# Substitutions in an antibody Fv directed at arsenate reductase

The target was a glutaredoxin-dependent arsenate reductase from Gammaproteobacteria. The site comprised a helix near its N-terminus, the loop and strand that follow, and part of a C-terminal helix. All structures and binding outcomes described here were computed, and none was measured.

Target sequence: MKIYFNPNCSKCRHAVAQLDENGTEYEVVRYLEDPISPAEVSDLIDMLADPLEDLVRKDQHFRDLGLVASDYLTKEAVVSLLSTHPKLMQRPIIVRDGVAAIARTPEKVEELAS

Starting Fv: VH: QVQLVQSGAEVKKPGSSVKVSCKASGGTYVSNGVSWVRQAPGQGLEWMGWISPLVGYTNYAQKFQGRVIITADESSNTAYMELNSLKSEDTAVYYCAKVGRKKRKKKKGGKGERSGIWGQGTMVTVSS VL: DIVLTQTPLSLPVSLGDQASISCRSSQSVGKNKVYNALHWYLQKPGQSPKLLIYKISNRDSGVPDRFSGSGSGTDFTLKISRVEAEDLGVYFCSQTNIDKGHTFGAGTKLELK

Predicted structure:
């Protein structure tokens, strides 16, 4: 099981703490420190259980880049965006048994860890 | 055998510091989280804090903020708890604890069996 | 801080009796925005605490089935269907909250009459 992790994100720290509390073994992917390839972003999208548009954060950084949300509804557009601007990737992402999901609640983390 | 083995008993003077070690062995690792708990003589259990070394995250009980430092050395598979500015009220048995999974034989489906693991405890006596 | 209140603080029994220990939390456990859980421990004289029940009702590895946990919200119970001599000691409930930290109840001493 892998977790895509940002240390500055409280949801990421909470997810890892919950996994530790449950004794779940996992591998940490620090995608902001060790950049992920376009191929790895493509593989995440192929496994993603959530809507594709949820993978892209539409925060102040997104707006500062002058981006428009409707331009990022296809796999190819999202791969291009997230491989050049990894801070825009929603997190944490848990990958297990060929399924990737955005895990921002205790219930979602529990479902993906079980 | 999965276990946590702690350093030996210590006698300290008020105002000094103590550092207790907790070595994991037998297929469990400090890298996926260690908690520290103490018990004063004749009293209940008191949580001090925890570390998640894989993500570099620590959380300390408010009572110990500023006096406790919890660290881990993944290369030696050892966690540490340091308590500074010792007082007589800090006389206690100090425990490390974690959650681990014991591997079942080849027959079980998937995950190892969950197991709570505690060290043997380290008596720290603070007296003049 | 999350307070856990155990009752009774002392529980005298005869071997073979059923025993019941209550734990009440100042805050709800389970189904929260921040993960939390409730656990039960036994500490025998001169020993480290030993986990019995995790996440309200799950027995830890090697715990006999005469131990059961139940409850929801703020009210939780540990039951021992037939007390054996090896069950004597102090029982603690505990809660884990990944944001606010862990707390323990004051303990319940299970002892022979």
């Amino acid at each position: 099981m892998k977790i895509y992790f940002n240390p500055n994100c409280s949801k990421c720290r909470h997810a890892v703490a919950q996994l530790d509390e449950n004794g779940t073994e996992y591998e940490v992917v620090r995608y902001l420190e060790d950049p992920i390839s376009p191929a790895e972003v493509s593989d995440l999208i192929d496994m993603l259980a959530d809507p594709l548009e949820d993978l892209v954060r539409k925060d102040q950084h997104f707006r500062d880049l002058g981006l428009v949300a409707s331009d990022y509804l296809t796999k190819e557009a999202v791969v291009s965006l997230l491989s050049t601007h990894p801070k825009l990737m929603q997190r944490p992402i848990i990958v297990r048994d060929g399924v990737a999901a955005i895990a921002r609640t205790p219930e979602k983390v529990e479902e993906l860890a079980s | 055998q999965v276990q946590l083995v702690q350093s030996g008993a210590e006698v300290k003077k008020p105002g000094s510091s103590v550092k207790v070690s907790c070595k994991a062995s037998g297929g469990t690792y400090v890298s996926n989280g260690v908690s520290w708990v103490r018990q004063a003589p004749g009293q209940g259990l008191e949580w001090m804090g925890w570390i998640s070394p894989l993500v570099g995250y620590t959380n300390y009980a408010q009572k110990f903020q500023g006096r406790v430092i919890i660290t881990a050395d993944e290369s030696s598979n050892t966690a540490y708890m340091e308590l500074n500015s010792l007082k007589s009220e800090d006389t206690a048995v100090y425990y490390c604890a974690k959650v681990g999974r014991k591997k079942r034989k080849k027959k079980k489906g998937g995950k190892g069996e969950r197991s709570g693991i505690w060290g043997q405890g380290t008596m720290v006596t603070v007296s003049s | 801080d999350i307070v856990l209140t155990q009752t009774p603080l002392s529980l005298p029994v005869s071997l073979g009796d059923q025993a019941s220990i209550s734990c009440r939390s100042s805050q709800s456990v389970g189904k929260n925005k921040v993960y939390n859980a409730l656990h039960w421990y036994l500490q025998k004289p001169g020993q480290s605490p030993k986990l019995l029940i995790y996440k309200i009702s799950n027995r830890d590895s090697g715990v006999p089935d005469r131990f059961s946990g139940s409850g929801s919200g703020t009210d939780f119970t540990l039951k021992i269907s037939r007390v054996e001599a090896e069950d004597l000691g102090v029982y603690f409930c505990s809660q884990t909250n990944i944001d606010k930290g862990h707390t323990f109840g004051a303990g319940t001493k299970l002892e022979l009459k």

Residues are numbered sequentially along each chain, not by an antibody convention. Binder residues carry the prefix VH or VL, and all others belong to the target.

## Trial 1: VL K55S

VL Lys55, in CDR-L2, formed a salt bridge with Glu110. On its replacement by serine, the predicted affinity declined sharply from that of the starting design, which was retained. VL Ser55 made no stable contact, and VL Tyr35 shifted from Gln18 and Glu21 towards His14. Short and uncharged, serine probably could not hold this edge of the interface in place.

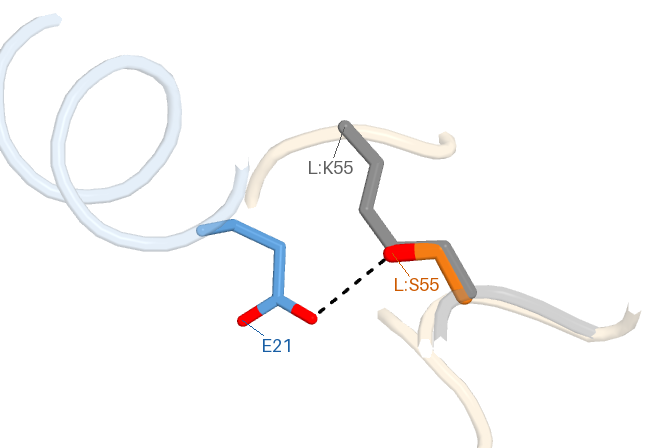
VL K55S near Glu21, with the old binder overlaid on the new pose, the old side chain gray, the new one orange and the target blue. These views use one predicted model apiece and draw its polar contacts as dashes; the discussion ignores those that don't recur across predictions.

## Trial 2: VL Y35F

VL Tyr35, in CDR-L1, lay against Gln18, Glu21 and Pro106 and hydrogen-bonded to Asn22. The phenylalanine variant was predicted to underperform the best design so far by a wide margin and was dropped. The ring gave up all four partners and settled against His14. Since only the hydroxyl had been removed, its hydrogen bond probably anchored the ring.

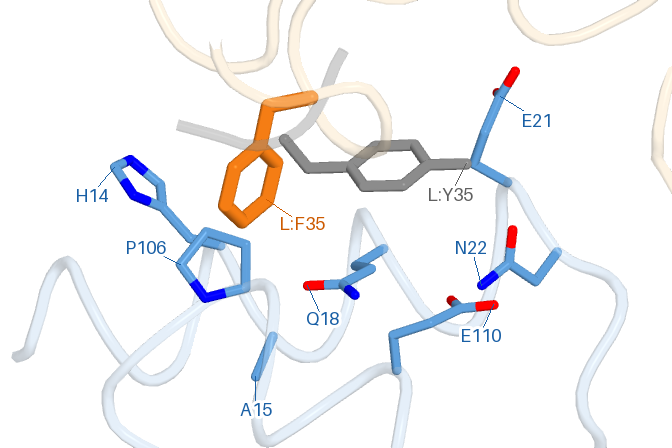
VL Y35F, shown with His14, Gln18, Glu21, Asn22 and Pro106.

## Trial 3: VH R101I + VL T96K

VH Arg101, in CDR-H3, hydrogen-bonded to the backbone of Asn22 and Gly23, while VL Thr96, in CDR-L3, touched and hydrogen-bonded to Glu21. In the model, the pair appeared to leave the Fv worse at binding, and it was not kept. VH Ile101 merely rested on Gly23. VL Lys96 and VH Arg114 formed salt bridges with Glu21, but VL Tyr35 lost Gln18, Asn22 and Pro106. The new charge pairs apparently did not repay these losses, although neither substitution could be blamed individually.

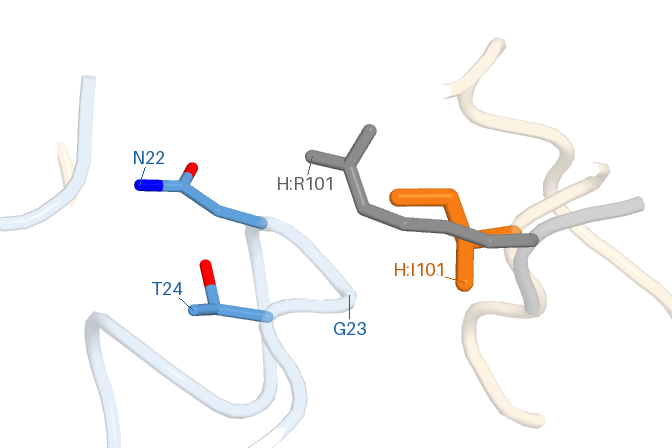
VH R101I beside Asn22, Gly23 and Thr24.

## Trial 4: VH W50Y + VL D99N

VH Trp50, in CDR-H2, covered Ala17, and VL Asp99, in CDR-L3, lay against His14 and hydrogen-bonded to it. The predicted outcome was, in short, much worse, and the pair was discarded. No reliable binding arrangement emerged, so contacts could not explain the result. A smaller ring over Ala17 or the loss of charge beside His14 may have contributed.

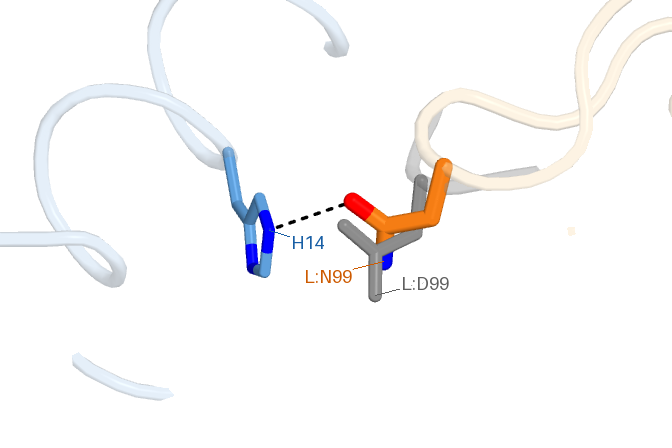
VL D99N, shown with His14.

## Trial 5: VL Y35V

Valine replaced VL Tyr35, the partner of Gln18, Glu21, Asn22 and Pro106. This variant was expected to bind less avidly than the best design so far and was set aside. The Fv shifted, and VL Val35 met only His14. Salt bridges appeared at Glu21 and Arg13, but VH Trp50 left Ala17 and VH Ser52 lost its hydrogen bond to Asp20. Like phenylalanine, valine lacks a hydroxyl for Asn22, which may explain why both moved to His14.

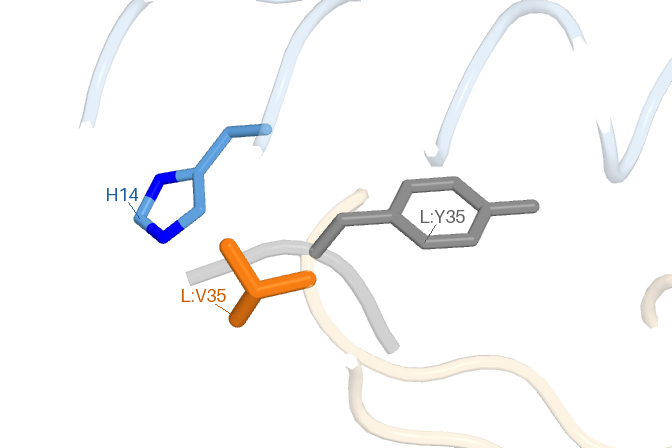
VL Y35V near His14, with the old binder overlaid on the new pose.

## Trial 6: VH R101S + VH K111Q

VH Arg101 bound the backbone of Asn22 and Gly23. VH Lys111, also in CDR-H3, hydrogen-bonded to the Ala113 backbone but lay near the like-charged Arg96. For predicted binding the pair was detrimental, and it was not adopted. VH Ser101 made a main-chain hydrogen bond with Glu21, VH Gln111 found no lasting partner, and VH Arg114 lost its bond to Glu21. Any relief of repulsion was seemingly outweighed by the loss of long hydrogen-bond donors.

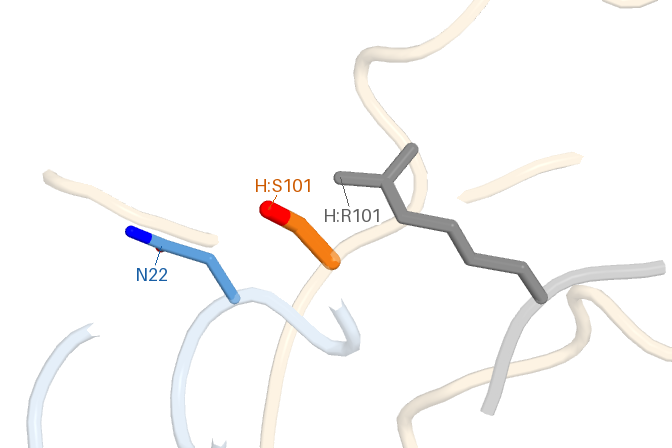
VH R101S near Asn22, with the old binder overlaid on the new pose.

## Trial 7: VL K55Y

VL Lys55, the salt-bridge partner of Glu110, was changed to tyrosine. The computed affinity fell steeply, and the starting design remained in place. The complex could not be modelled with confidence, leaving no contacts to interpret. As both a small and a large neutral residue had fared poorly, lysine's charge and flexible reach probably mattered.

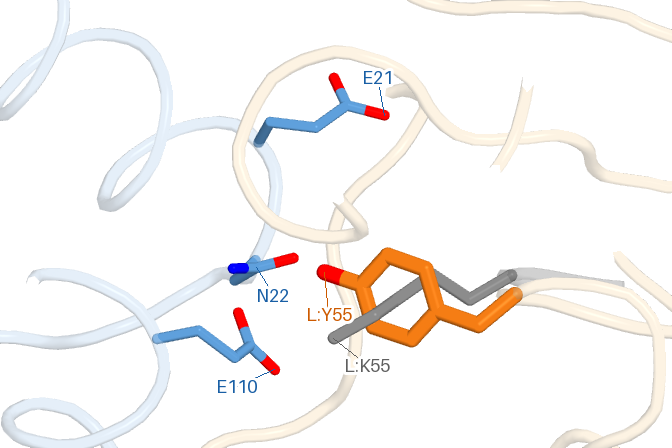
VL K55Y overlaid on the earlier design's pose, with Glu21, Asn22 and Glu110.

## Trial 8: VH Y57M + VH G100K

VH Tyr57, in CDR-H2, rested against Arg13, whereas VH Gly100, in CDR-H3, had no stable contact. The variant was predicted to outperform the best design so far and replaced it. VH Met57 kept Arg13 and also reached Val16. VH Lys100 only grazed Gly23, to which VH Arg101 lost its hydrogen bond. Flexible, nonpolar methionine may have fitted the helix surface better, but an effect of lysine on the loop could not be excluded.

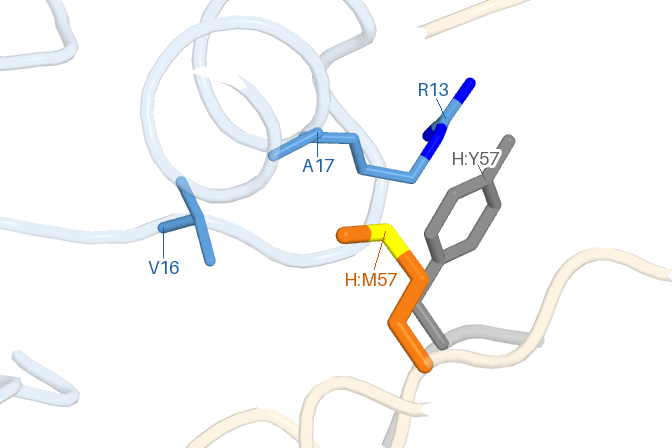
VH Y57M, shown with Arg13, Val16 and Ala17.

## Trial 9: VH N32K + VH G33H

In CDR-H1, VH Asn32 lightly touched Asp20, Thr24 and Glu25, and VH Gly33 brushed Asp20. These substitutions appeared to make the modelled Fv far worse at binding and were dropped. VH Lys32 lay against Tyr26 and VH His33 against Asp20, while VH Met57 lost Val16 and VL Thr96 lost its hydrogen bond to Glu21. The added bulk may have disturbed how the Fv sat on the helix.

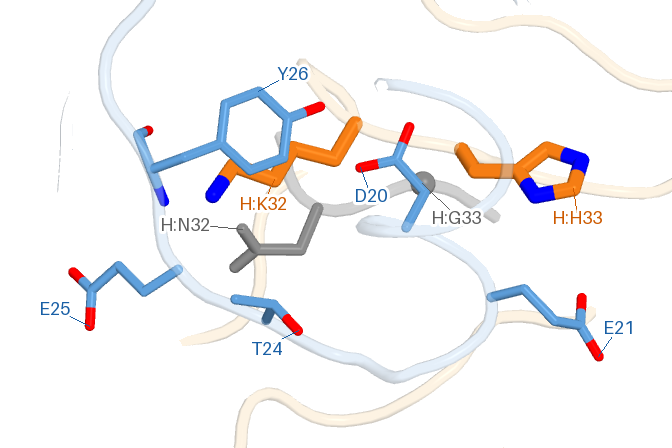
VH N32K + VH G33H, shown with Asp20, Thr24, Glu25 and Tyr26.

## Trial 10: VL I98V

VL Ile98, in CDR-L3, contacted His14 and Ala17. In a word, the prediction for valine was better, and the substitution was carried forward. VL Val98 kept both partners and added Gln18. Removing one methylene group probably let the loop settle closer to the helix while preserving a branched, nonpolar surface.

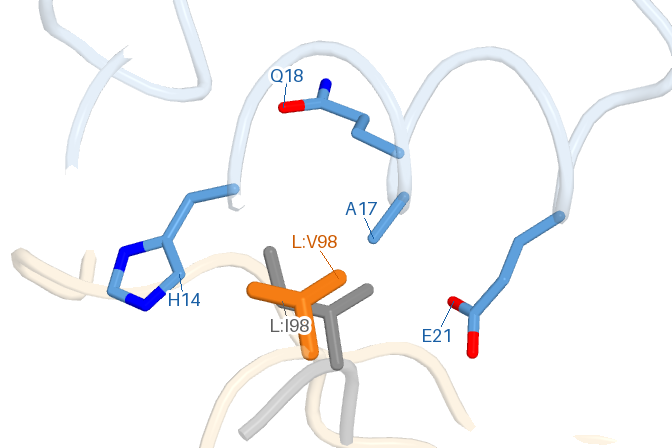
VL I98V, shown with His14, Ala17, Gln18 and Glu21.

## Trial 11: VH K102R

VH Lys102, in CDR-H3, had no persistent contact with the target. The arginine variant was expected to bind about as well as the best design so far, which was retained. VH Arg102 hydrogen-bonded to Gly23, but only backbone to backbone, suggesting that the choice of basic side chain mattered little.

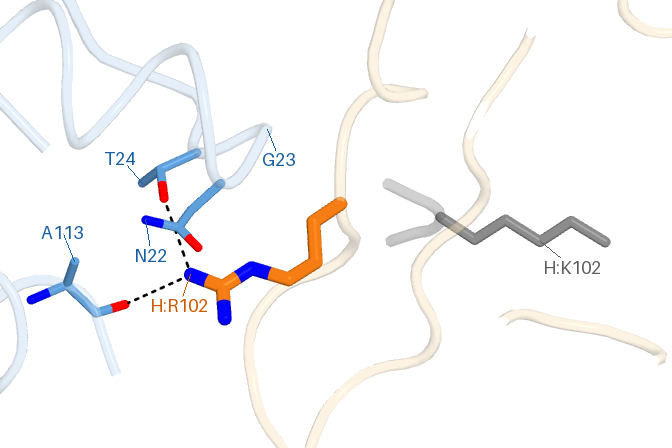
VH K102R near Asn22, Gly23, Thr24 and Ala113, with the old binder overlaid on the new pose.

## Trial 12: VH N32H + VL D99L

VH Asn32 now grazed Asp20, Gly23 and Thr24, and VL Asp99 lay against His14. The pair was roughly neutral for predicted binding and was not kept. VH His32 rested on Glu25 and Tyr26, whereas VL Leu99 scarcely reached His14. A gain may have offset a loss, or both changes may have mattered little.

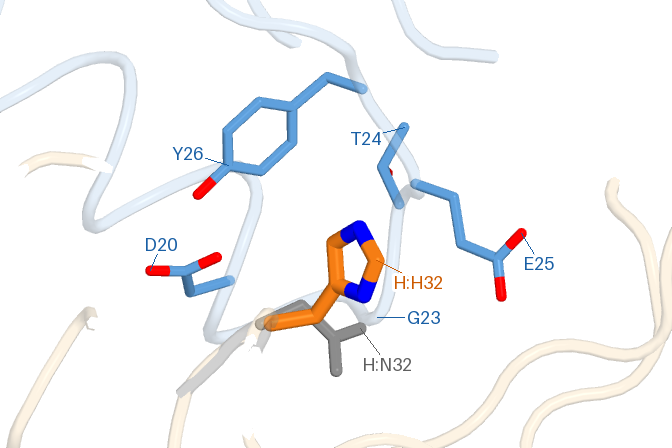
VH N32H, shown with Asp20, Thr24, Glu25 and Tyr26.

## Trial 13: VH M57V + VL Y35L

VH Met57 spanned Arg13 and Val16, and VL Tyr35 still engaged Gln18, Glu21, Asn22 and Pro106. With both replaced, the predicted affinity declined markedly, and the variant was discarded. VH Val57 kept only Arg13 and VL Leu35 only Pro106, while VH Arg114 lost a hydrogen bond to Asn22. Both new side chains were probably too short, and leucine also lacked the hydroxyl, but their effects were not separated.

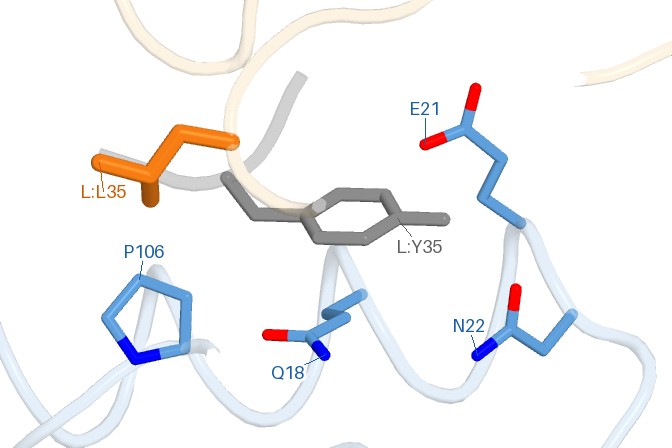
VL Y35L, shown with Gln18, Glu21, Asn22 and Pro106.

## Trial 14: VH R114L + VL T96V

VH Arg114, in CDR-H3, hydrogen-bonded to Asn22 and the Glu21 backbone, and VL Thr96 touched and hydrogen-bonded to Glu21. The variant was predicted to surpass the best design so far and was adopted. VH Leu114 lay against Asn22 and VL Val96 against Glu21, while VH Arg101 gained a hydrogen bond to the Asn22 backbone. Nonpolar side chains may have been cheaper to bury here, since VL His39 and VL Tyr35 still supplied polar partners for Glu21 and Asn22. Neither substitution was tested alone.

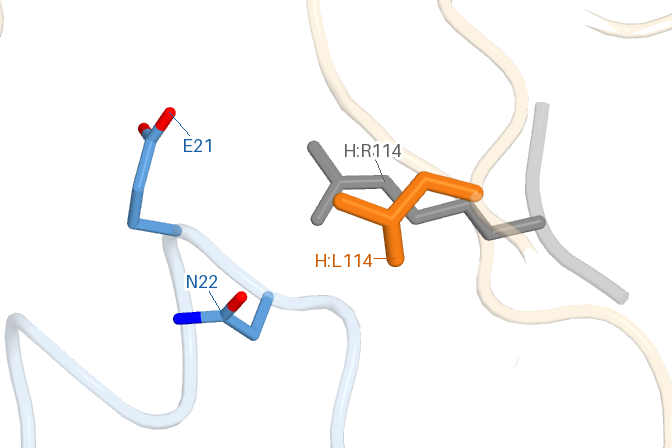
VH R114L beside Glu21 and Asn22.

## The final design and the target's preferences

The best design overall carried VH Y57M + G100K + R114L and VL T96V + I98V. It was predicted to bind far better than the starting Fv, with a confidently modelled interface.

Final Fv: VH: QVQLVQSGAEVKKPGSSVKVSCKASGGTYVSNGVSWVRQAPGQGLEWMGWISPLVGMTNYAQKFQGRVIITADESSNTAYMELNSLKSEDTAVYYCAKVKRKKRKKKKGGKGELSGIWGQGTMVTVSS VL: DIVLTQTPLSLPVSLGDQASISCRSSQSVGKNKVYNALHWYLQKPGQSPKLLIYKISNRDSGVPDRFSGSGSGTDFTLKISRVEAEDLGVYFCSQVNVDKGHTFGAGTKLELK

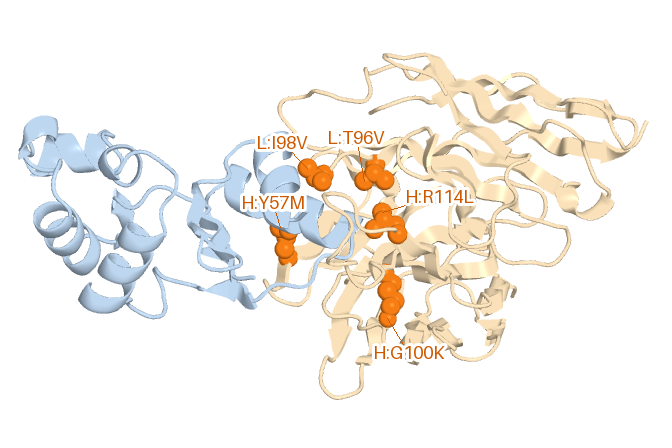
The final complex, with the target pale blue, the binder pale orange and the substituted side chains as orange spheres.

The predictions favored keeping a few polar anchors around Glu21 and Asn22. The clearest were tyrosine at VL 35, with its ring and hydroxyl, and lysine at VL 55, which finally hydrogen-bonded to Asn22 instead of pairing with Glu110. Arginine at VH 101, a donor to the target's backbone, also seemed preferred, although it was only replaced in pairs.

Around these anchors, the predictions favored well-fitted nonpolar side chains: valine at VL 98 against His14 and Ala17 and, on evidence from pairs, methionine at VH 57, valine at VL 96 and leucine at VH 114. VH Trp50 covered Ala17 and VL Asp99 bound His14, and changing them together was unfavorable. VH Ser52 at Asp20, VH Leu54 at Tyr26, VH Val55 at Phe5, Val16 and Val28, and VL His39 at Glu21 also carried the interface but were never varied.

The predictions argued against removing the VL 35 hydroxyl, neutralizing VL 55, enlarging VH 32 and VH 33 together, or gaining salt bridges at the expense of established contacts.